# Side-chain replacements in a minibinder against pheromone-binding protein Gp-9

The starting design was a 91-residue minibinder directed at pheromone-binding protein Gp-9 from Solenopsis daguerrei.

Target sequence: SRDSAKKIGSQYDNYETCLTEHGLTEDDVFSIGEVSSGQHKTNHEDTELHKNGCVMQCLLEKDGLMSGADYDEEKMREDYIKETGAQPGDQRIEALNACMQETKDMEDKCDKSLVLVACVLAAEAILADSSEAA

Starting binder sequence: GKSRMKVVPEKLQQLAEIANPEQQEQIENIASMAFRFGNLNHEEAQEVVSDAAGILENGDDPEAAERAREIEEEGFEELEEAEEEAEAAAQ

All structures and outcomes here were computed, and none has been checked by experiment.

The binder's first helix lay along the target's N-terminal helix, with Pro9 against target Tyr12, and Leu12 and Gln13 against target Ile8. In its second helix, Glu28 hydrogen-bonded to target Ser4, Phe35 touched target Gln11, Arg36 formed salt bridges with target Asp63 and Asp79, and Phe37 met target Val117 and Leu121. In the following binder loop, Asn39 made backbone hydrogen bonds with target Phe30 and Ile32.

Each trial altered the working design, meaning the best so far, and was compared with it.

## 1. Leu40→Asp

The calculation was indifferent to Leu40→Asp, and the starting design was kept. This loop leucine had only grazed target Ile32, whereas aspartate lay against target Asp27. Neighboring binder Asn39 lost several contacts, including its backbone bond to target Phe30, while binder Glu17 and Glu28 gained contacts on the target's first helix. These shifts may have offset one another.

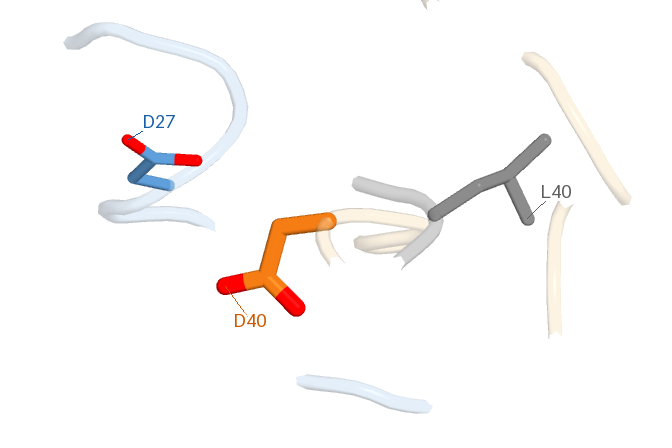
Leu40→Asp near target Asp27, with the old binder overlaid on the new pose; the old side chain is gray, the new one orange and target residues blue. Here and below, any dashes link polar atoms that lie close in one sampled model; the text follows the consensus of the predictions, so the two can differ.

## 2. Glu28→Lys and Arg36→Asn

Together, Glu28→Lys and Arg36→Asn were strongly disfavored. No reliable pose emerged, so the new contacts could not be read. Asparagine is short and neutral and could not reproduce the arginine's salt bridges to target Asp63 and Asp79, while lysine reversed the charge beside target Ser4. Either replacement could have contributed.

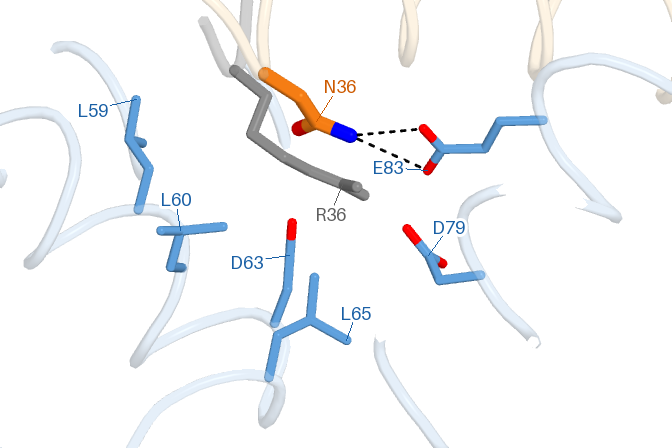
Arg36→Asn with target residues including Asp63, Asp79 and Glu83.

## 3. Arg36→Lys

Arg36→Lys was neither favored nor disfavored, and was not retained. Lysine kept the salt bridges to target Asp63 and Asp79 and added one to target Glu83, which binder Met33 now also touched. Either positive side chain appeared to suit this acidic cluster.

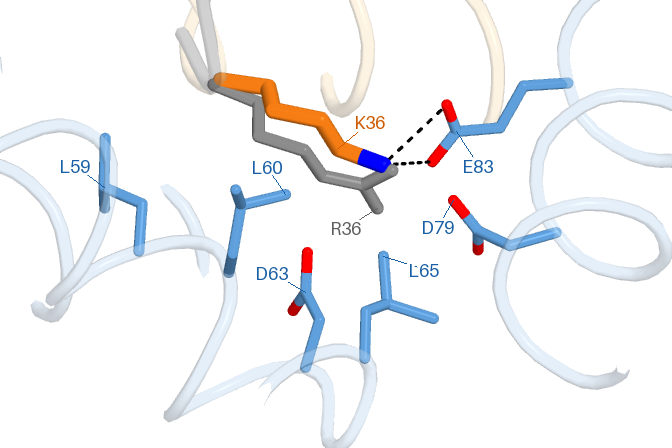
Arg36→Lys with target Asp63, Asp79, Glu83 and their neighbors.

## 4. Gln13→Arg and Gln24→Ile

The calculation disfavored the combination of Gln13→Arg and Gln24→Ile. Arg13 still touched target Ala5 but lacked the glutamine's hydrogen bond to that residue's backbone and its contact with target Ile8. In the second helix, Ile24 kept contact with target Ser4 and added target Ser1. Binder Asn29 also lost its bond to the backbone of target Lys82. The cost could not be assigned to one replacement.

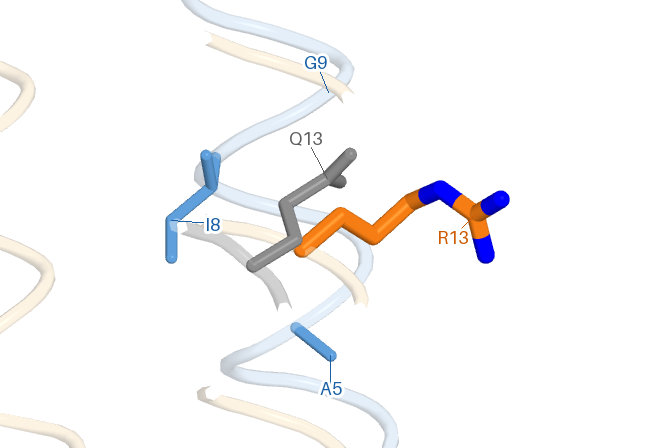
Gln13→Arg beside target Ala5, Ile8 and Gly9.

## 5. Ile27→Val

Ile27→Val made no appreciable difference and was set aside. Both side chains, in the second helix, only brushed target Ile8, so removing a methyl group probably sacrificed little. New contacts from binder Glu17 to target Ala5 and binder Glu28 to target Ile8 brought no advantage.

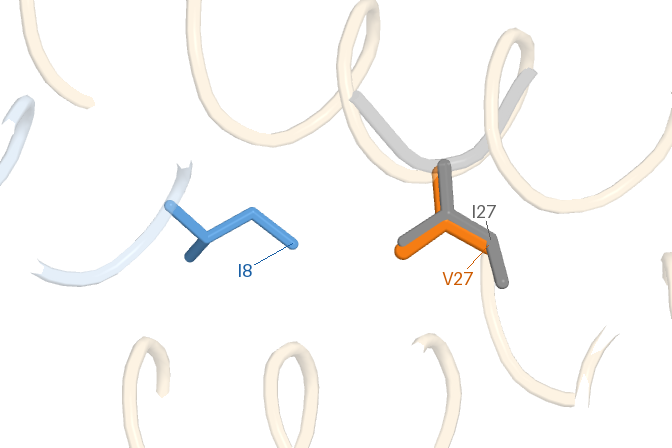
Ile27→Val beside target Ile8.

## 6. Gln13→Ala

With Gln13→Ala, the calculation showed no preference, and glutamine stayed. Alanine still touched target Ala5 but gave up the backbone hydrogen bond and the contact with target Ile8. Those interactions therefore seemed dispensable, at least when a small side chain took glutamine's place.

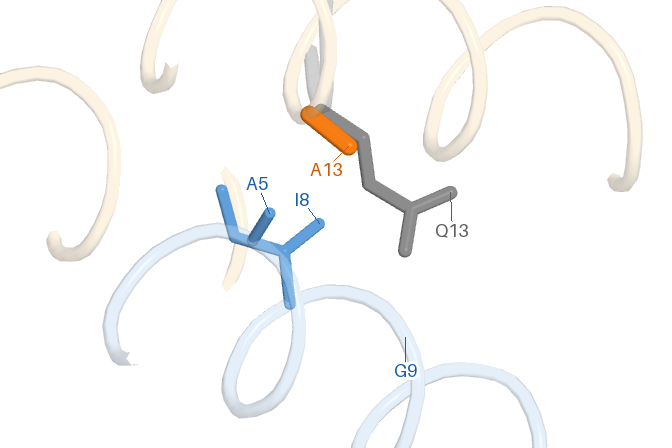
Gln13→Ala beside target Ala5, Ile8 and Gly9.

## 7. Glu28→Asn and Phe37→Trp

The variant carrying Glu28→Asn and Phe37→Trp was disfavored. Asn28 preserved the hydrogen bond to target Ser4 but fitted less closely against it. Trp37 met the same hydrophobic target residues as phenylalanine, Val117 and Leu121, so its larger ring found no new partner. Binder Gln24 gained a bond to the backbone of target Ser1. These modest changes did not clearly explain the result.

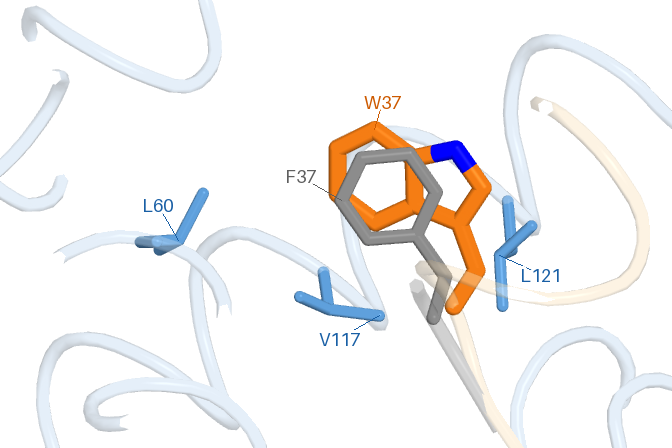
Phe37→Trp with target Leu60, Val117 and Leu121.

## 8. Ser32→Arg

Ser32→Arg came out level with the working design and was not adopted. In the second helix, serine's hydrogen bond to target Glu83 became a salt bridge, and the new residue also contacted target Gln11, including through a backbone hydrogen bond. However, its positive charge lay near target Lys82, and repulsion may have cancelled the benefit.

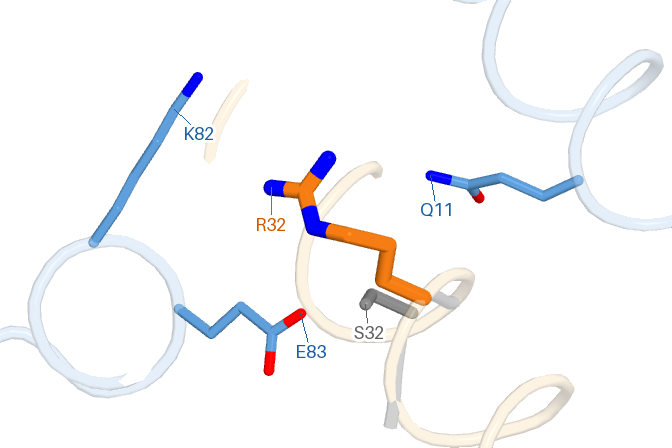
Ser32→Arg among target Gln11, Lys82 and Glu83.

## 9. Leu12→Met and Arg36→Tyr

Pairing Leu12→Met with Arg36→Tyr was disfavored by the calculation. Methionine rested against target Ile8 as leucine had. Tyrosine touched and hydrogen-bonded to target Asp63, but a neutral ring could not sustain the salt bridges to target Asp63 and Asp79. The lost charge was the likelier cause, although neither replacement was tested alone.

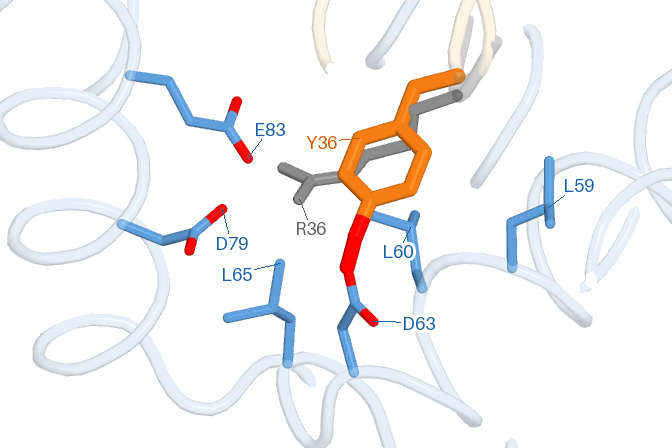
Arg36→Tyr with target residues including Asp63, Asp79 and Glu83.

## 10. Arg4→Thr and Gln13→His

Arg4→Thr with Gln13→His, both in the first helix, was disfavored. Arg4 had made only marginal contact with target Asp27, and threonine had no stable partner. His13 retained contact with target Ala5 alone. Because alanine had shed the same interactions without penalty, histidine's bulk or the removal of a positive charge near target Asp27 offered more plausible explanations.

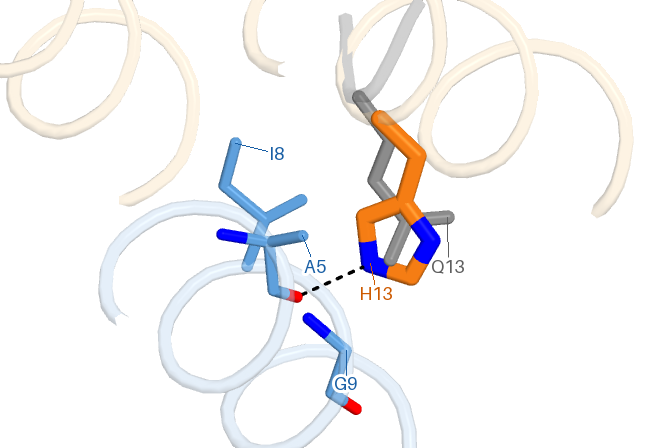
Gln13→His beside target Ala5, Ile8 and Gly9.

## 11. Pro9→Ile

The calculation favored Pro9→Ile, and this variant became the working design. Proline had touched target Tyr12, while isoleucine reached both Tyr12 and Ile8. Binder Glu28 also gained contact with target Ile8, and binder Met33 with target Glu83. Wider hydrophobic coverage may have helped, as may the removal of proline, which cannot donate a backbone hydrogen bond within a helix.

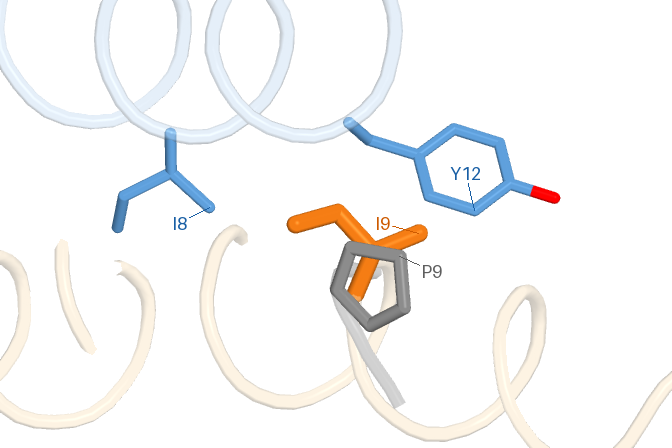
Pro9→Ile against target Ile8 and Tyr12.

## 12. Ile27→Met and Glu28→Lys

The adjacent replacements Ile27→Met and Glu28→Lys were disfavored relative to the Ile9 design. Position 27 remained at the fringe of target Ile8. In the working design, Glu28 touched that isoleucine, hydrogen-bonded to target Ser4 and formed a salt bridge with target Lys7; lysine kept only a contact with Ser4. Binder Met33 also left target Glu83. New polar contacts from binder Arg4 and Gln24 apparently did not compensate.

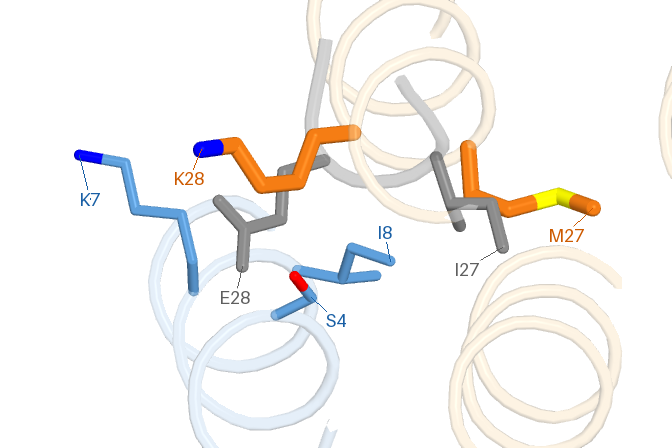
Ile27→Met and Glu28→Lys with target Ser4, Lys7 and Ile8.

## 13. Gln13→Asp and Glu44→Leu

The calculation strongly disfavored Gln13→Asp combined with Glu44→Leu. The complex could not be placed with confidence. Glu44, in the third helix, had touched target Ile32 and hydrogen-bonded to the backbone of target Gly33, a bond that leucine's side chain cannot make. Aspartate introduced a charge where glutamine had met the nonpolar target Ala5 and Ile8. Their separate effects remained unknown.

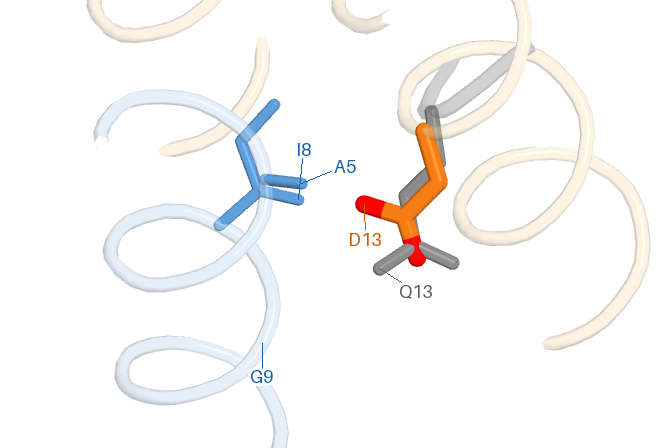
Gln13→Asp beside target Ala5, Ile8 and Gly9.

## 14. Glu28→Lys and Ala34→Gly

Glu28→Lys with Ala34→Gly was neither favored nor disfavored, so the Ile9 design remained. This time Lys28 left the target's first helix, forming a salt bridge with target Glu83 and a hydrogen bond to the backbone of target Lys82. Position 34 stayed marginal to target Ile32, and binder Met5 and Asn29 exchanged partners. The alternative pairing may have compensated for the lost glutamate contacts, suggesting that the effect of Lys28 depended on context.

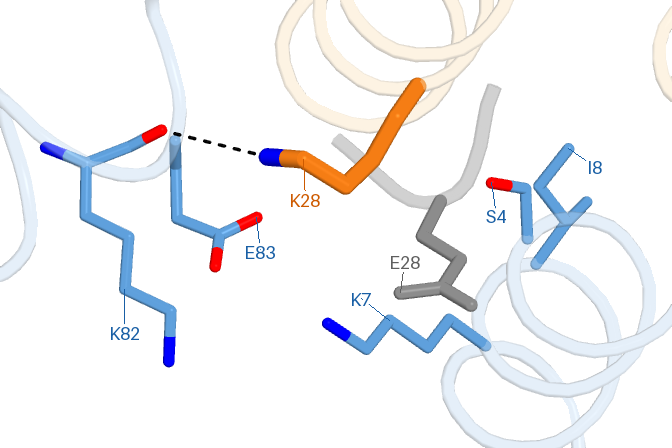
Glu28→Lys with target Ser4, Lys7, Ile8, Lys82 and Glu83.

## 15. Ile9→Lys and Arg36→Lys

Ile9→Lys together with Arg36→Lys was strongly favored, and both entered the working design. Lys9 lost contact with target Ile8 but stayed against target Tyr12, whose ring could suit a long aliphatic chain ending in a positive charge. In the Ile9 design, Arg36 had touched target Leu60 and paired with target Asp79 and Glu83; Lys36 gave up Leu60 and paired with Asp63 as well.

Binder Met5 gained a backbone hydrogen bond with target Glu26 and binder Phe35 gained contact with target Gln11, although binder Glu28 and Phe37 lost target Ile8 and Leu121, respectively. Arg36→Lys alone had been neutral in the starting design, so the gain may have required Lys9 or the combination.

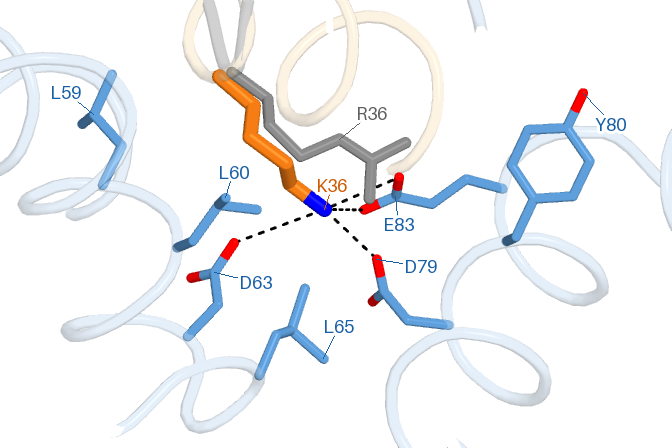
Arg36→Lys with target residues including Leu60, Asp63, Asp79 and Glu83.

## 16. Lys6→Glu and Ala31→Gly

The calculation registered little change for Lys6→Glu and Ala31→Gly, and neither was kept. Position 6 only skirted target Tyr12 with either charge. Glycine lost alanine's contact with target Ile8 and lay loosely near target Gln11, with which binder Glu28 gained a backbone hydrogen bond. Neither original side chain appeared essential.

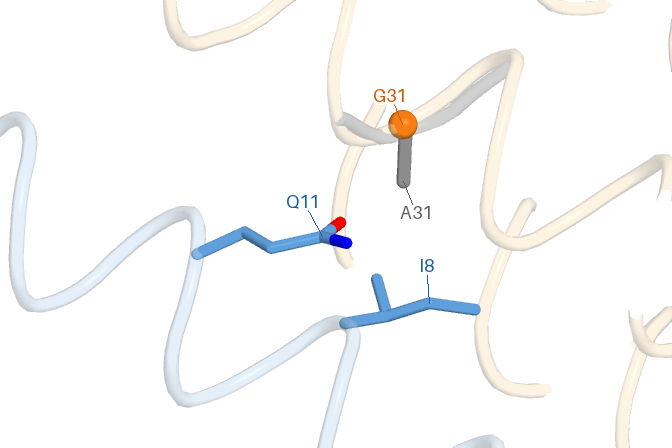
Ala31→Gly near target Ile8 and Gln11.

## 17. Phe35→Val

Phe35→Val was disfavored. The aromatic ring had spanned target Gln11 and Tyr12, whereas valine reached only Tyr12. Binder Met5 and Val8 gained contact with that tyrosine, and binder Arg4 paired with target Glu26, without making up the difference. The site probably needed the larger side chain, and valine is also a weaker helix former.

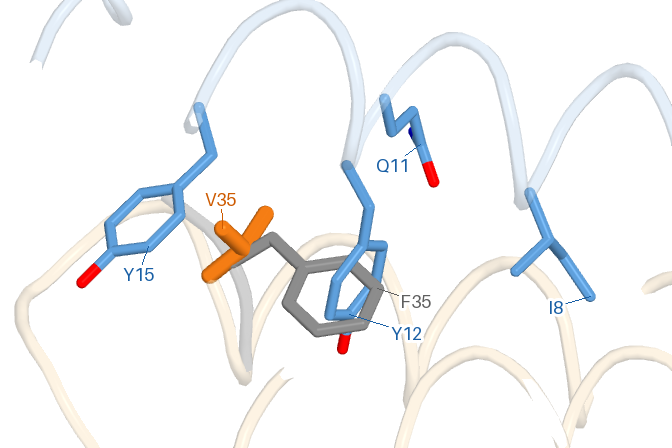
Phe35→Val with target Ile8, Gln11, Tyr12 and Tyr15.

## 18. Met5→Val and Met33→Gln

The calculation disfavored Met5→Val with Met33→Gln. Val5 preserved the interactions with target Tyr15 and Glu26 and added target Tyr12. Gln33 remained against target Glu83 and gained a hydrogen bond to its backbone. The contacts thus did not account for the outcome.

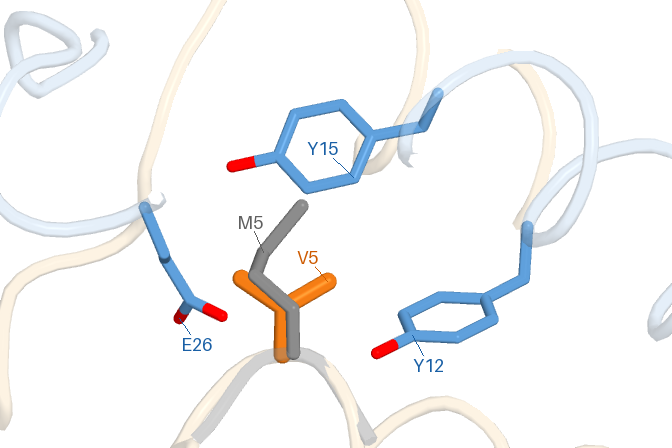
Met5→Val with target Tyr12, Tyr15 and Glu26.

## The final design and what the target wants

The best design came from trial 15 and was strongly favored over the start, with a confidently predicted interface. It differed by Pro9→Lys, reached through isoleucine, and Arg36→Lys.

Final binder sequence: GKSRMKVVKEKLQQLAEIANPEQQEQIENIASMAFKFGNLNHEEAQEVVSDAAGILENGDDPEAAERAREIEEEGFEELEEAEEEAEAAAQ

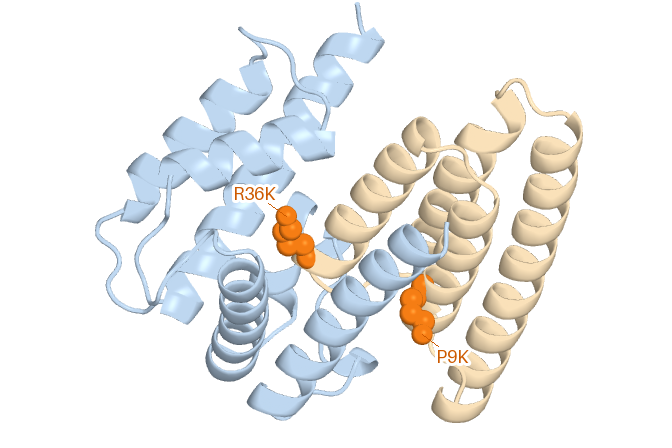
The final complex, with the target pale blue, the binder pale orange and side chains that differ from the start as orange spheres.

The predictions favored a positive side chain at binder position 36, facing target Asp63, Asp79 and Glu83. Along the target's first helix, they favored phenylalanine over valine at position 35, across Gln11 and Tyr12. At position 9, against target Tyr12, isoleucine was preferred to proline, and lysine did best when accompanied by Lys36.

The modelled interface also rested on binder Met5 against target Tyr15 and Glu26, Leu12 against target Ile8, Glu28 bonded to target Ser4, and Phe37 against target Val117. Binder Asn39 and Glu44 hydrogen-bonded to the target backbone from Phe30 to Gly33. None of these was replaced alone, so their individual importance remained uncertain.

The predictions argued against shrinking Phe35 and, on the weaker evidence of paired replacements, against a neutral residue at position 36, a bulky or charged one at 13, or leucine at 44. They tolerated Ala13, Val27, Arg32 and Asp40 without rewarding them, and extra contacts alone did not reliably improve predicted binding.